Antibody Fv design against a bacterial DUF1569 domain-containing protein

Target sequence: MSKLILKNLDEALAELDKIAAKHNVQTVNWSAYRIFQHCAQTIAYSMTGYPAQKPKWLQWTIGKLAIFKFLRQGYMSHDLAAPVPGSPALQTEGTTAEGIALLRETIQQFKAFEKPLQPHLFFGTLSKQEYDQYFAMHLADHLSEVKY

Starting Fv: VH: QVQLQQSDAELVKPGASVKISCKASGYLLNIFPMHWAKQKPEQGLEWIGYIKIFDGETKYNEKFKGKATLTADKSSSTAYMQLNSLTSEDSAVYFCKRGLLIHWGQGTTLTVSS VL: DIQMTQSPASLSVSVGETVTITCRASENVKNNLAWYQQKQGKSPQLLVYAASIPMDGVPSRFSGSGSGTQYSLKINSLQSEDFGSYYCQHYYTPPYTFGGGTRLEIK

A model of the two together, with the target as the first chain:
Amino acid sequence: MSKLILKNLDEALAELDKIAAKHNVQTVNWSAYRIFQHCAQTIAYSMTGYPAQKPKWLQWTIGKLAIFKFLRQGYMSHDLAAPVPGSPALQTEGTTAEGIALLRETIQQFKAFEKPLQPHLFFGTLSKQEYDQYFAMHLADHLSEVKY
Amino acid sequence: QVQLQQSDAELVKPGASVKISCKASGYLLNIFPMHWAKQKPEQGLEWIGYIKIFDGETKYNEKFKGKATLTADKSSSTAYMQLNSLTSEDSAVYFCKRGLLIHWGQGTTLTVSS
Amino acid sequence: DIQMTQSPASLSVSVGETVTITCRASENVKNNLAWYQQKQGKSPQLLVYAASIPMDGVPSRFSGSGSGTQYSLKINSLQSEDFGSYYCQHYYTPPYTFGGGTRLEIK
């Protein structure tokens, strides 16, 4: 990864503003539009429920160890080409501006959400603050493939 | 590429109910909110609420609770708004809208007349 | 609820003039503000989001600005196709209220 550090969703929003100001955004694999849809989808599922869940024993062991490690170090690494398991396919074509606007709206919905959050598919139950930090790290990892 | 097609204009009597549809084509309707807005002639826009098609989760403007009921059919990618106990104050153009990225639907004109 | 106060309610101006439409939020909406254009008989169309970021294909003569509770849409050198109605909307917390609108008419 490019070592971009985003501590929380407020820093993620500021980084999205930087990207939105650029006219020539290039990516390695997924389009910027698809990347931002994927990030928005991940956030949305914390409110609605992920379509698939890893077994609870895996969440309570490997999943918790992984998220604790990521939260302590402040960044994560993951398969940047992996879709959310069980989710419908995302569109691959669209503009960067459309993707950013969707992600910004989804972040605002998450920030305003006051109902119980759903467990993460791999990490299990996360607090709102832990989800906030995770989503920022998740976006930062995907941005390693975005040149702007 | 995402298009929103709303149902045709309606002429109804006071006290009746109506159900306005908004069909999305393209993608992603399921997990992102579909918003609804009301525009009376020569007046401003009012946000009614949203529905997440994926699980039916809704949020309403308190002004419209009891008046509007938002539902969805995931298999057809269609959102619905039912308006109950219609009066002349409900005569308006009603729009569906997908976030900031999705164009507004074309609008559905509702006329409540005796 | 966050209220949006939009001014002016209407303007009568000539092609080539510059106009500024303002929108005041009753609370800080942290740049979660959109501007729409609505032609008569048509649906509103998004021009600007995040206070200042134009949608693709929006002419450069449109610019959004502001922060906190005060936001503006500026239209430089008006063209005949720019006449119509303009609305602001915040998308910070529900309800996502609109400004009262500005009707821009040819003089």
């Amino acid at each position: 990864m490019s070592k971009l550090i985003l501590k929380n969703l407020d820093e993620a929003l500021a980084e999205l503003d930087k990207i939105a100001a650029k006219h020539n955004v290039q990516t390695v694999n997924w389009s910027a539009y698809r990347i931002f849809q994927h990030c928005a989808q991940t956030i949305a599922y914390s409110m609605t429920g992920y379509p698939a869940q890893k077994p609870k024993w895996l969440q309570w062991t490997i999943g918790k160890l992984a998220i604790f490690k990521f939260l302590r170090q402040g960044y994560m690494s993951h398969d940047l080409a992996a879709p959310v398991p069980g989710s419908p396919a995302l569109q691959t074509e669209g503009t960067t501006a459309e993707g950013i606007a969707l992600l910004r709206e989804t972040i605002q919905q998450f920030k305003a959400f006051e109902k119980p959050l759903q467990p993460h598919l791999f990490f299990g139950t996360l607090s709102k603050q832990e989800y906030d930090q995770y989503f920022a790290m998740h976006l930062a990892d995907h941005l390693s493939e975005v040149k702007y | 590429q995402v298009q929103l097609q709303q149902s045709d204009a309606e002429l109804v009597k006071p006290g009746a109910s109506v159900k306005i549809s908004c069909k999305a084509s393209g993608y992603l309707l399921n997990i992102f909110p579909m918003h609804w807005a009301k525009q009376k002639p020569e007046q401003g826009l009012e946000w009614i609420g949203y529905i997440k098609i994926f699980d039916g989760e809704t949020k309403y403007n308190e002004k419209f609770k009891g008046k509007a009921t938002l539902t969805a059919d995931k298999s057809s990618s269609t959102a619905y708004m039912q308006l109950n106990s219609l009066t002349s104050e409900d005569s308006a153009v009603y729009f569906c809208k997908r976030g900031l990225l999705i164009h507004w639907g074309q609008g559905t004109t509702l006329t409540v007349s005796s | 609820d966050i209220q949006m106060t939009q001014s002016p309610a209407s303007l009568s101006v000539s092609v080539g003039e510059t106009v500024t439409i303002t929108c005041r939020a009753s609370e800080n909406v942290k740049n979660n503000l959109a501007w729409y254009q609505q032609k008569q008989g048509k649906s509103p169309q998004l021009l600007v989001y995040a206070a200042s970021i134009p949608m693709d294909g929006v002419p450069s003569r449109f610019s959004g600005s502001g922060s906190g509770t005060q936001y503006s849409l500026k239209i430089n050198s008006l063209q005949s196709e720019d006449f119509g109605s303009y609305y602001c909307q915040h998308y910070y917390t529900p309800p996502y209220t609109f400004g009262g609108g500005t009707r821009l008419e040819i003089k």

The site is mostly helical, taking in target residues 37 to 48 and 96 to 109 and nearby loops. Small and hydrophobic residues such as Ala40, Ala44 and Leu102 lie among polar ones such as Gln41, Glu105 and Gln108.

All structures and binding effects here are computed, not measured. Numbering is sequential along each chain. Antibody residues are marked heavy or light, and the rest belong to the target. Each round is compared with the parent sequence, the best design so far.

Round 1 puts tyrosine in place of heavy Phe54, which packs on Thr48 from CDR-H2, and threonine in place of light Tyr91, which grazes Arg104 and Gln108 from CDR-L3. Predicted affinity rises, and both changes enter the parent sequence. Heavy Tyr54 still rests on Thr48, and light Thr91 only brushes Gln108. These contacts explain little, and neither change can be credited alone.

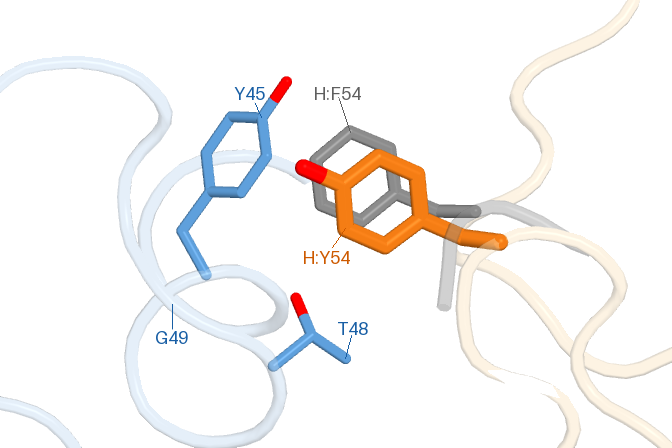
Tyrosine in place of heavy Phe54 near Tyr45, Thr48 and Gly49, with the old side chain gray, the new one orange and target residues blue. In every panel, a dashed line is a polar contact in that particular model; only those that persist from model to model count as bonds in the text.

Round 2 tries phenylalanine in place of heavy Lys52, which lightly touches Met47, Thr48 and Gln109, and leucine in place of heavy Ile102, a CDR-H3 residue grazing Glu98. The pair is predicted to destabilize the complex severely. No reliable binding geometry emerges, so the cause is unclear.

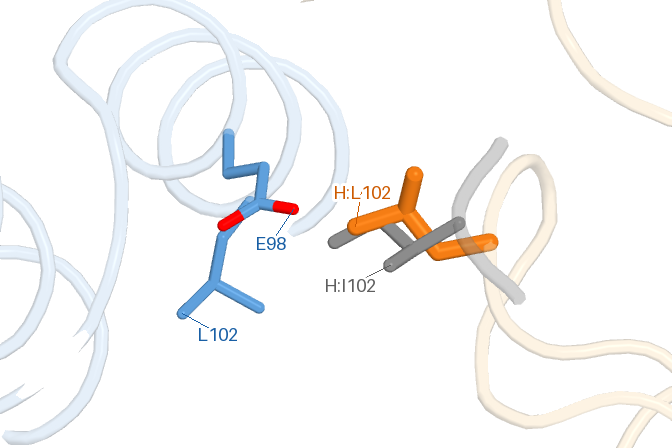
Leucine in place of heavy Ile102, with target Glu98 and Leu102.

Round 3 moves to CDR-H1, with proline in place of heavy Leu29, which lies against Gln37, and alanine in place of heavy Ile31, which packs on Gln41, Ala44 and Tyr45. Predicted affinity falls sharply, and the antibody cannot be placed with confidence. Trimming these hydrophobic side chains while restricting the backbone may leave the loop a poor fit.

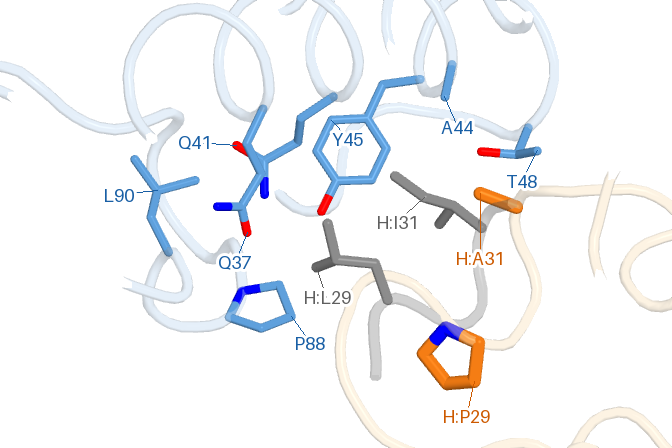
Proline in place of heavy Leu29 and alanine in place of heavy Ile31, near Gln37, Gln41, Ala44 and Tyr45.

Round 4 combines tyrosine in place of heavy Pro33, threonine in place of heavy Tyr54 and tryptophan in place of light Asn31. The old residues pack on Gln109, pack on Thr48 and skim Arg104, respectively. The modelled interaction gets much weaker, with no dependable structure to inspect. Crowding by the new rings or loss of the heavy Tyr54 ring could be responsible.

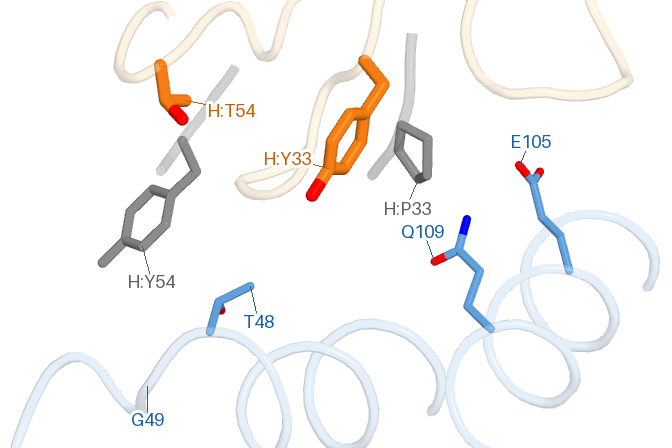
Tyrosine in place of heavy Pro33 and threonine in place of heavy Tyr54, near Thr48, Glu105 and Gln109.

Round 5 repeats proline in place of heavy Leu29 and alanine in place of heavy Ile31, adding leucine in place of heavy Phe32, which packs on Ala40, Ala44 and Leu102. The combination is predicted to be beneficial and becomes the parent sequence. Heavy Pro29 takes over Ala40 and Leu102, heavy Ala31 meets Ala44 and Met47, and heavy Leu32 lies against Glu105. Heavy Tyr27 gains packing on Gln41, heavy Leu28 reaches Leu102, and heavy Asp55 forms a salt bridge with Lys115, though heavy His35 loses its hydrogen bond to Glu105. Only the leucine separates this design from round 3, so it makes the difference in this background, probably by vacating the patch that the proline then fills.

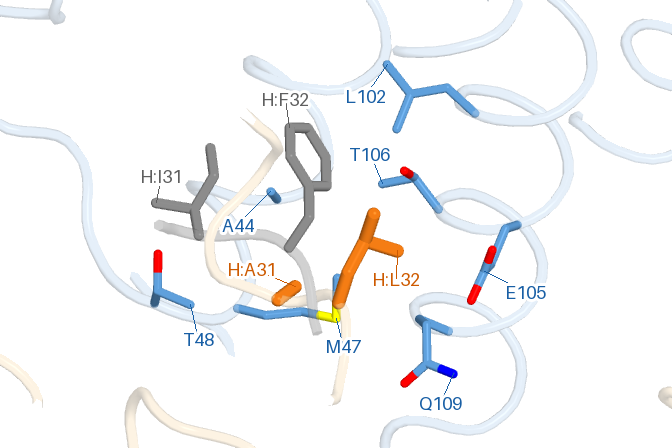
Leucine in place of heavy Phe32 and alanine in place of heavy Ile31, near Ala44, Met47, Leu102 and Glu105.

Round 6 puts leucine in place of heavy Tyr54, on Thr48, and arginine in place of heavy Ile102, now packed on Glu98. Predicted affinity decreases greatly, and the model finds no convincing complex. Arginine might in principle pair with the glutamate, but any such benefit fails to rescue this combination.

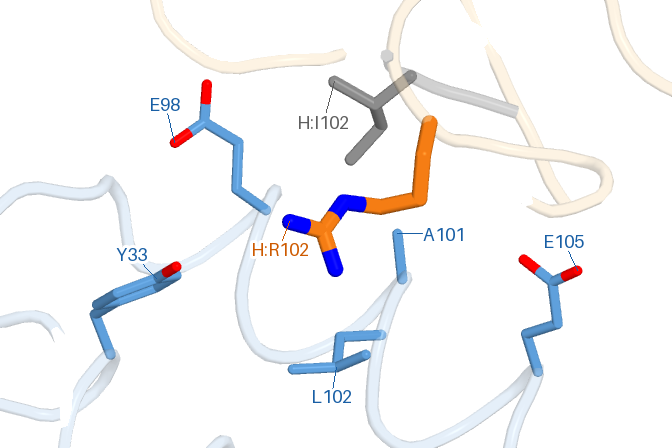
Arginine in place of heavy Ile102, near target Glu98, Ala101, Leu102 and Glu105.

Round 7 tests asparagine in place of heavy Gly26, which grazes Gln91, phenylalanine in place of heavy Ile102, on Glu98, and glutamate in place of light Asp56. The aspartate, in CDR-L2, packs on Thr95 and Ala97 and hydrogen-bonds to Thr95 and the backbone of Thr96 and Ala97. Together they are predicted to be strongly deleterious. Heavy Asn26 still only grazes Gln91, heavy Phe102 shifts to Leu102, and CDR-H1 loses packing on Ala40, Gln41 and Leu102. Light Glu56 keeps just its packing on Thr95, suggesting that it is too long to bond with the backbone at the start of this helix.

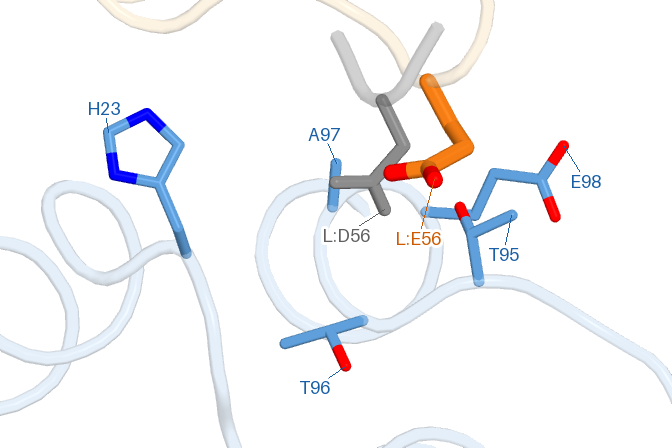
Glutamate in place of light Asp56, beside Thr95, Thr96, Ala97 and Glu98.

Round 8 has methionine in place of heavy Tyr27, which packs on Gln37, Gln41, Pro88 and Leu90, and tyrosine in place of heavy Pro29, on Ala40 and Leu102. The modelled interaction gets weaker. Heavy Met27 makes no lasting contact, heavy Tyr29 sits on Gln41 and Ala44 instead, and heavy Leu28 leaves Leu102. The ring may be too large for the proline's niche, though the methionine could share the blame.

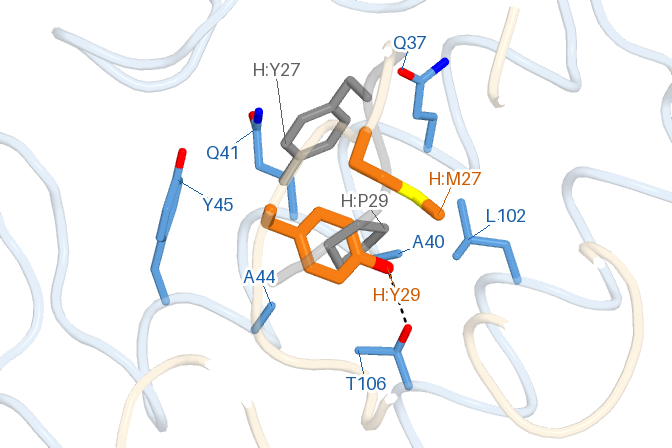
Methionine in place of heavy Tyr27 and tyrosine in place of heavy Pro29, near Gln37, Ala40, Gln41 and Ala44.

Round 9 brings tyrosine in place of heavy Gly26, beside Gln91, leucine in place of heavy Pro29, on Ala40 and Leu102, and threonine in place of heavy Tyr54, on Thr48. Predicted affinity falls steeply. Heavy Tyr26 packs on and hydrogen-bonds to Gln91, but heavy Gln1 loses its own bond there, and heavy Tyr27 leaves Gln37 and Gln41. Heavy Leu29 only skims Leu102, as heavy Thr54 does Thr48. A gain at the edge apparently cannot pay for looser packing across the site.

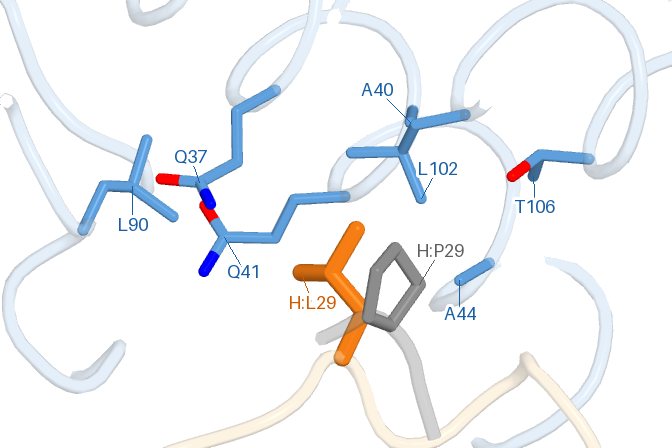
Leucine in place of heavy Pro29, near Ala40, Gln41, Ala44 and Leu102.

Round 10 puts tyrosine in place of light Asn32, a CDR-L1 residue hydrogen-bonded to Gln108. The change is predicted to stabilize the complex and joins the parent sequence. The ring packs on Gln108, while backbone hydrogen bonds appear from light Thr91 to Gln108 and from heavy Ala31 to Gln109. Heavy Pro29 gains Gln41, although heavy Ala31 leaves Met47 and heavy Pro33 leaves Gln109. A broad aromatic face probably holds the glutamine where the antibody backbone can bond with it.

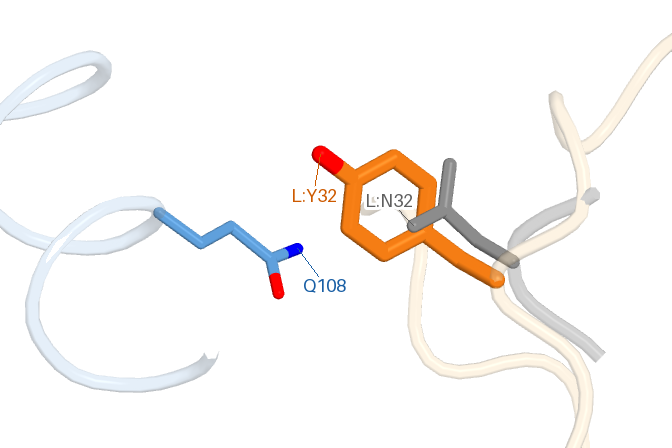
Tyrosine in place of light Asn32, beside Gln108.

Round 11 tries phenylalanine in place of heavy Ala31, which packs on Ala44 and bonds to Gln109 through its backbone. Predicted affinity decreases. The ring reaches Ala40, Ala44 and Thr106, but heavy Tyr27, Leu28 and Pro29 lose packing on Gln41, Leu102 and Ala40, respectively. Its bulk seems to displace its neighbours.

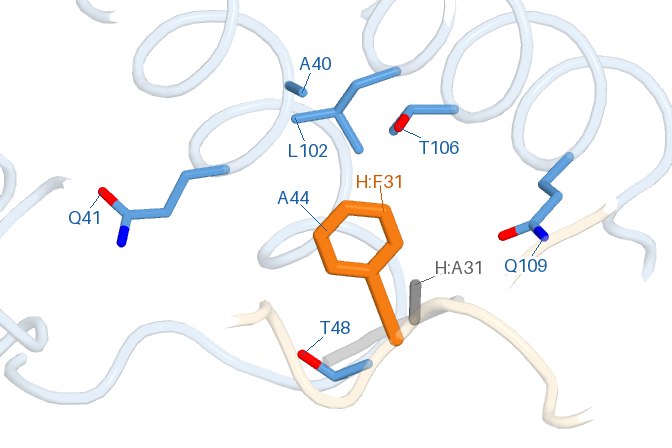
Phenylalanine in place of heavy Ala31, near Ala40, Ala44, Thr106 and Gln109.

Round 12 uses phenylalanine in place of heavy Tyr54, on Thr48, and in place of heavy Leu100, which packs on Glu105 and bonds to it through the backbone. It adds glutamate in place of light Asp56, which packs on Thr95 and Ala97 and bonds to the Ala97 backbone. The modelled interaction gets far weaker. Both rings keep the old contacts, heavy Phe54 adds Phe113, and some packing is gained elsewhere. However, light Glu56 again touches only Thr95, heavy Tyr27 loses Leu90 and its hydrogen bond to Gln41, and heavy Leu28 leaves Leu102. The glutamate is a recurring suspect, though not tested alone.

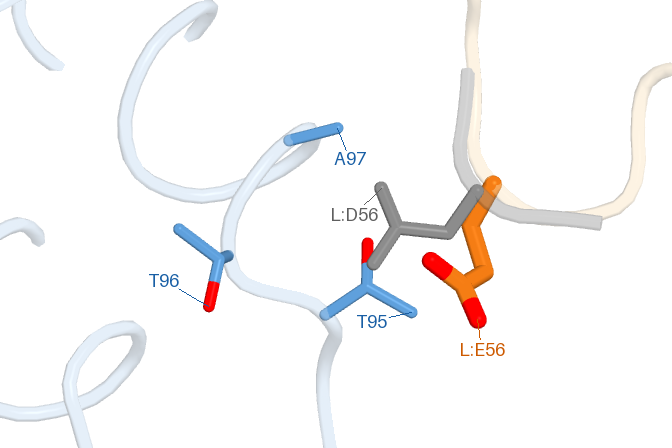
Glutamate in place of light Asp56, with Thr95, Thr96 and Ala97.

Round 13 puts glutamine in place of heavy Tyr27, which packs on Gln37, Gln41, Pro88 and Leu90 and hydrogen-bonds to Gln41. The change is predicted to be roughly neutral, and the parent sequence keeps tyrosine. Heavy Gln27 packs on Pro88 and Gln91 and bonds to Gln37 through its backbone, which apparently compensates for the missing ring.

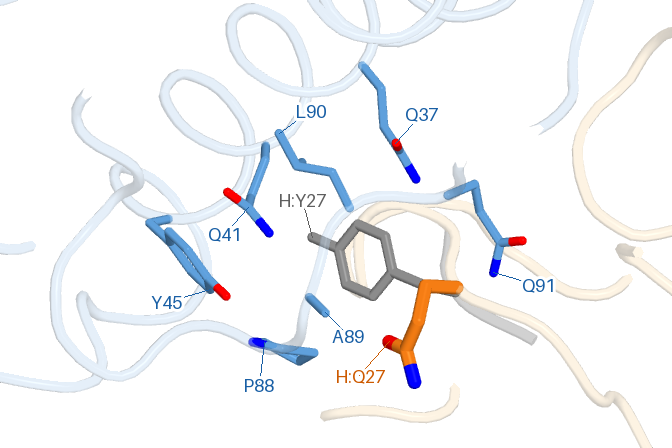
Glutamine in place of heavy Tyr27, near Gln37, Gln41, Pro88 and Gln91.

Round 14 tests glycine in place of heavy Leu32, which now packs on Leu102 and Glu105. Predicted affinity drops by a wide margin. The glycine holds no steady contact and the antibody shifts, bringing heavy Asn30 onto Tyr45 and heavy Ile102 onto Ala101 while heavy Tyr27 loses Gln37 and Gln41. The loop likely needs a side chain here to seat it.

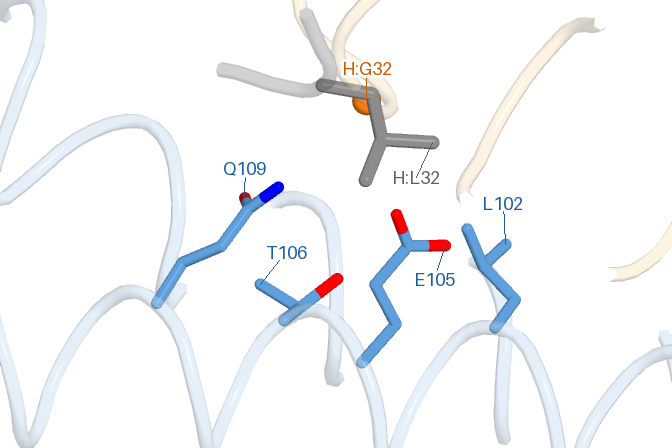
Glycine in place of heavy Leu32, near Leu102, Glu105, Thr106 and Gln109.

The best design comes from round 10 and carries heavy Pro29, Ala31, Leu32 and Tyr54 with light Tyr32 and Thr91. Its interface is modelled with confidence, and its predicted affinity is far above that of the start.

Final Fv: VH: QVQLQQSDAELVKPGASVKISCKASGYLPNALPMHWAKQKPEQGLEWIGYIKIYDGETKYNEKFKGKATLTADKSSSTAYMQLNSLTSEDSAVYFCKRGLLIHWGQGTTLTVSS VL: DIQMTQSPASLSVSVGETVTITCRASENVKNYLAWYQQKQGKSPQLLVYAASIPMDGVPSRFSGSGSGTQYSLKINSLQSEDFGSYYCQHTYTPPYTFGGGTRLEIK

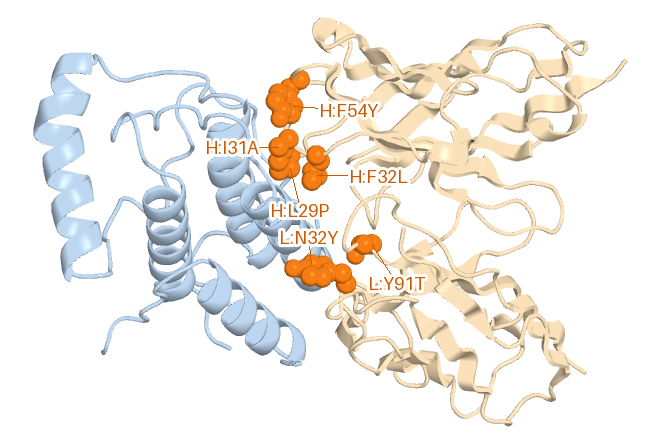
The final complex, with the target pale blue, the antibody pale orange and side chains that differ from the start as orange spheres.

For this target, the predictions favor a compact, hydrophobic CDR-H1 over Ala40, Ala44 and Leu102, with heavy Leu28, Pro29, Ala31 and Leu32 working as a set. Heavy position 27 accepts tyrosine or glutamine. They also favor tyrosine at light 32 against Gln108, with backbone bonds from light Thr91 and Tyr92. The best model also has heavy Tyr54 on Thr48, acidic heavy Asp55 and Glu57 at Lys115, heavy Leu100 on Glu105, and light Tyr49 along Ile100, Ala101 and Arg104.

The clearest things to avoid are a bulky ring at heavy 31 and glycine at heavy 32. On weaker evidence from combined changes, the predictions favor keeping the short light Asp56 at Thr95 and Ala97, heavy Ile102 on Glu98, heavy Gly26 and Pro29, and a ring at heavy 54. New contacts that unseat CDR-H1 are predicted to be a poor trade.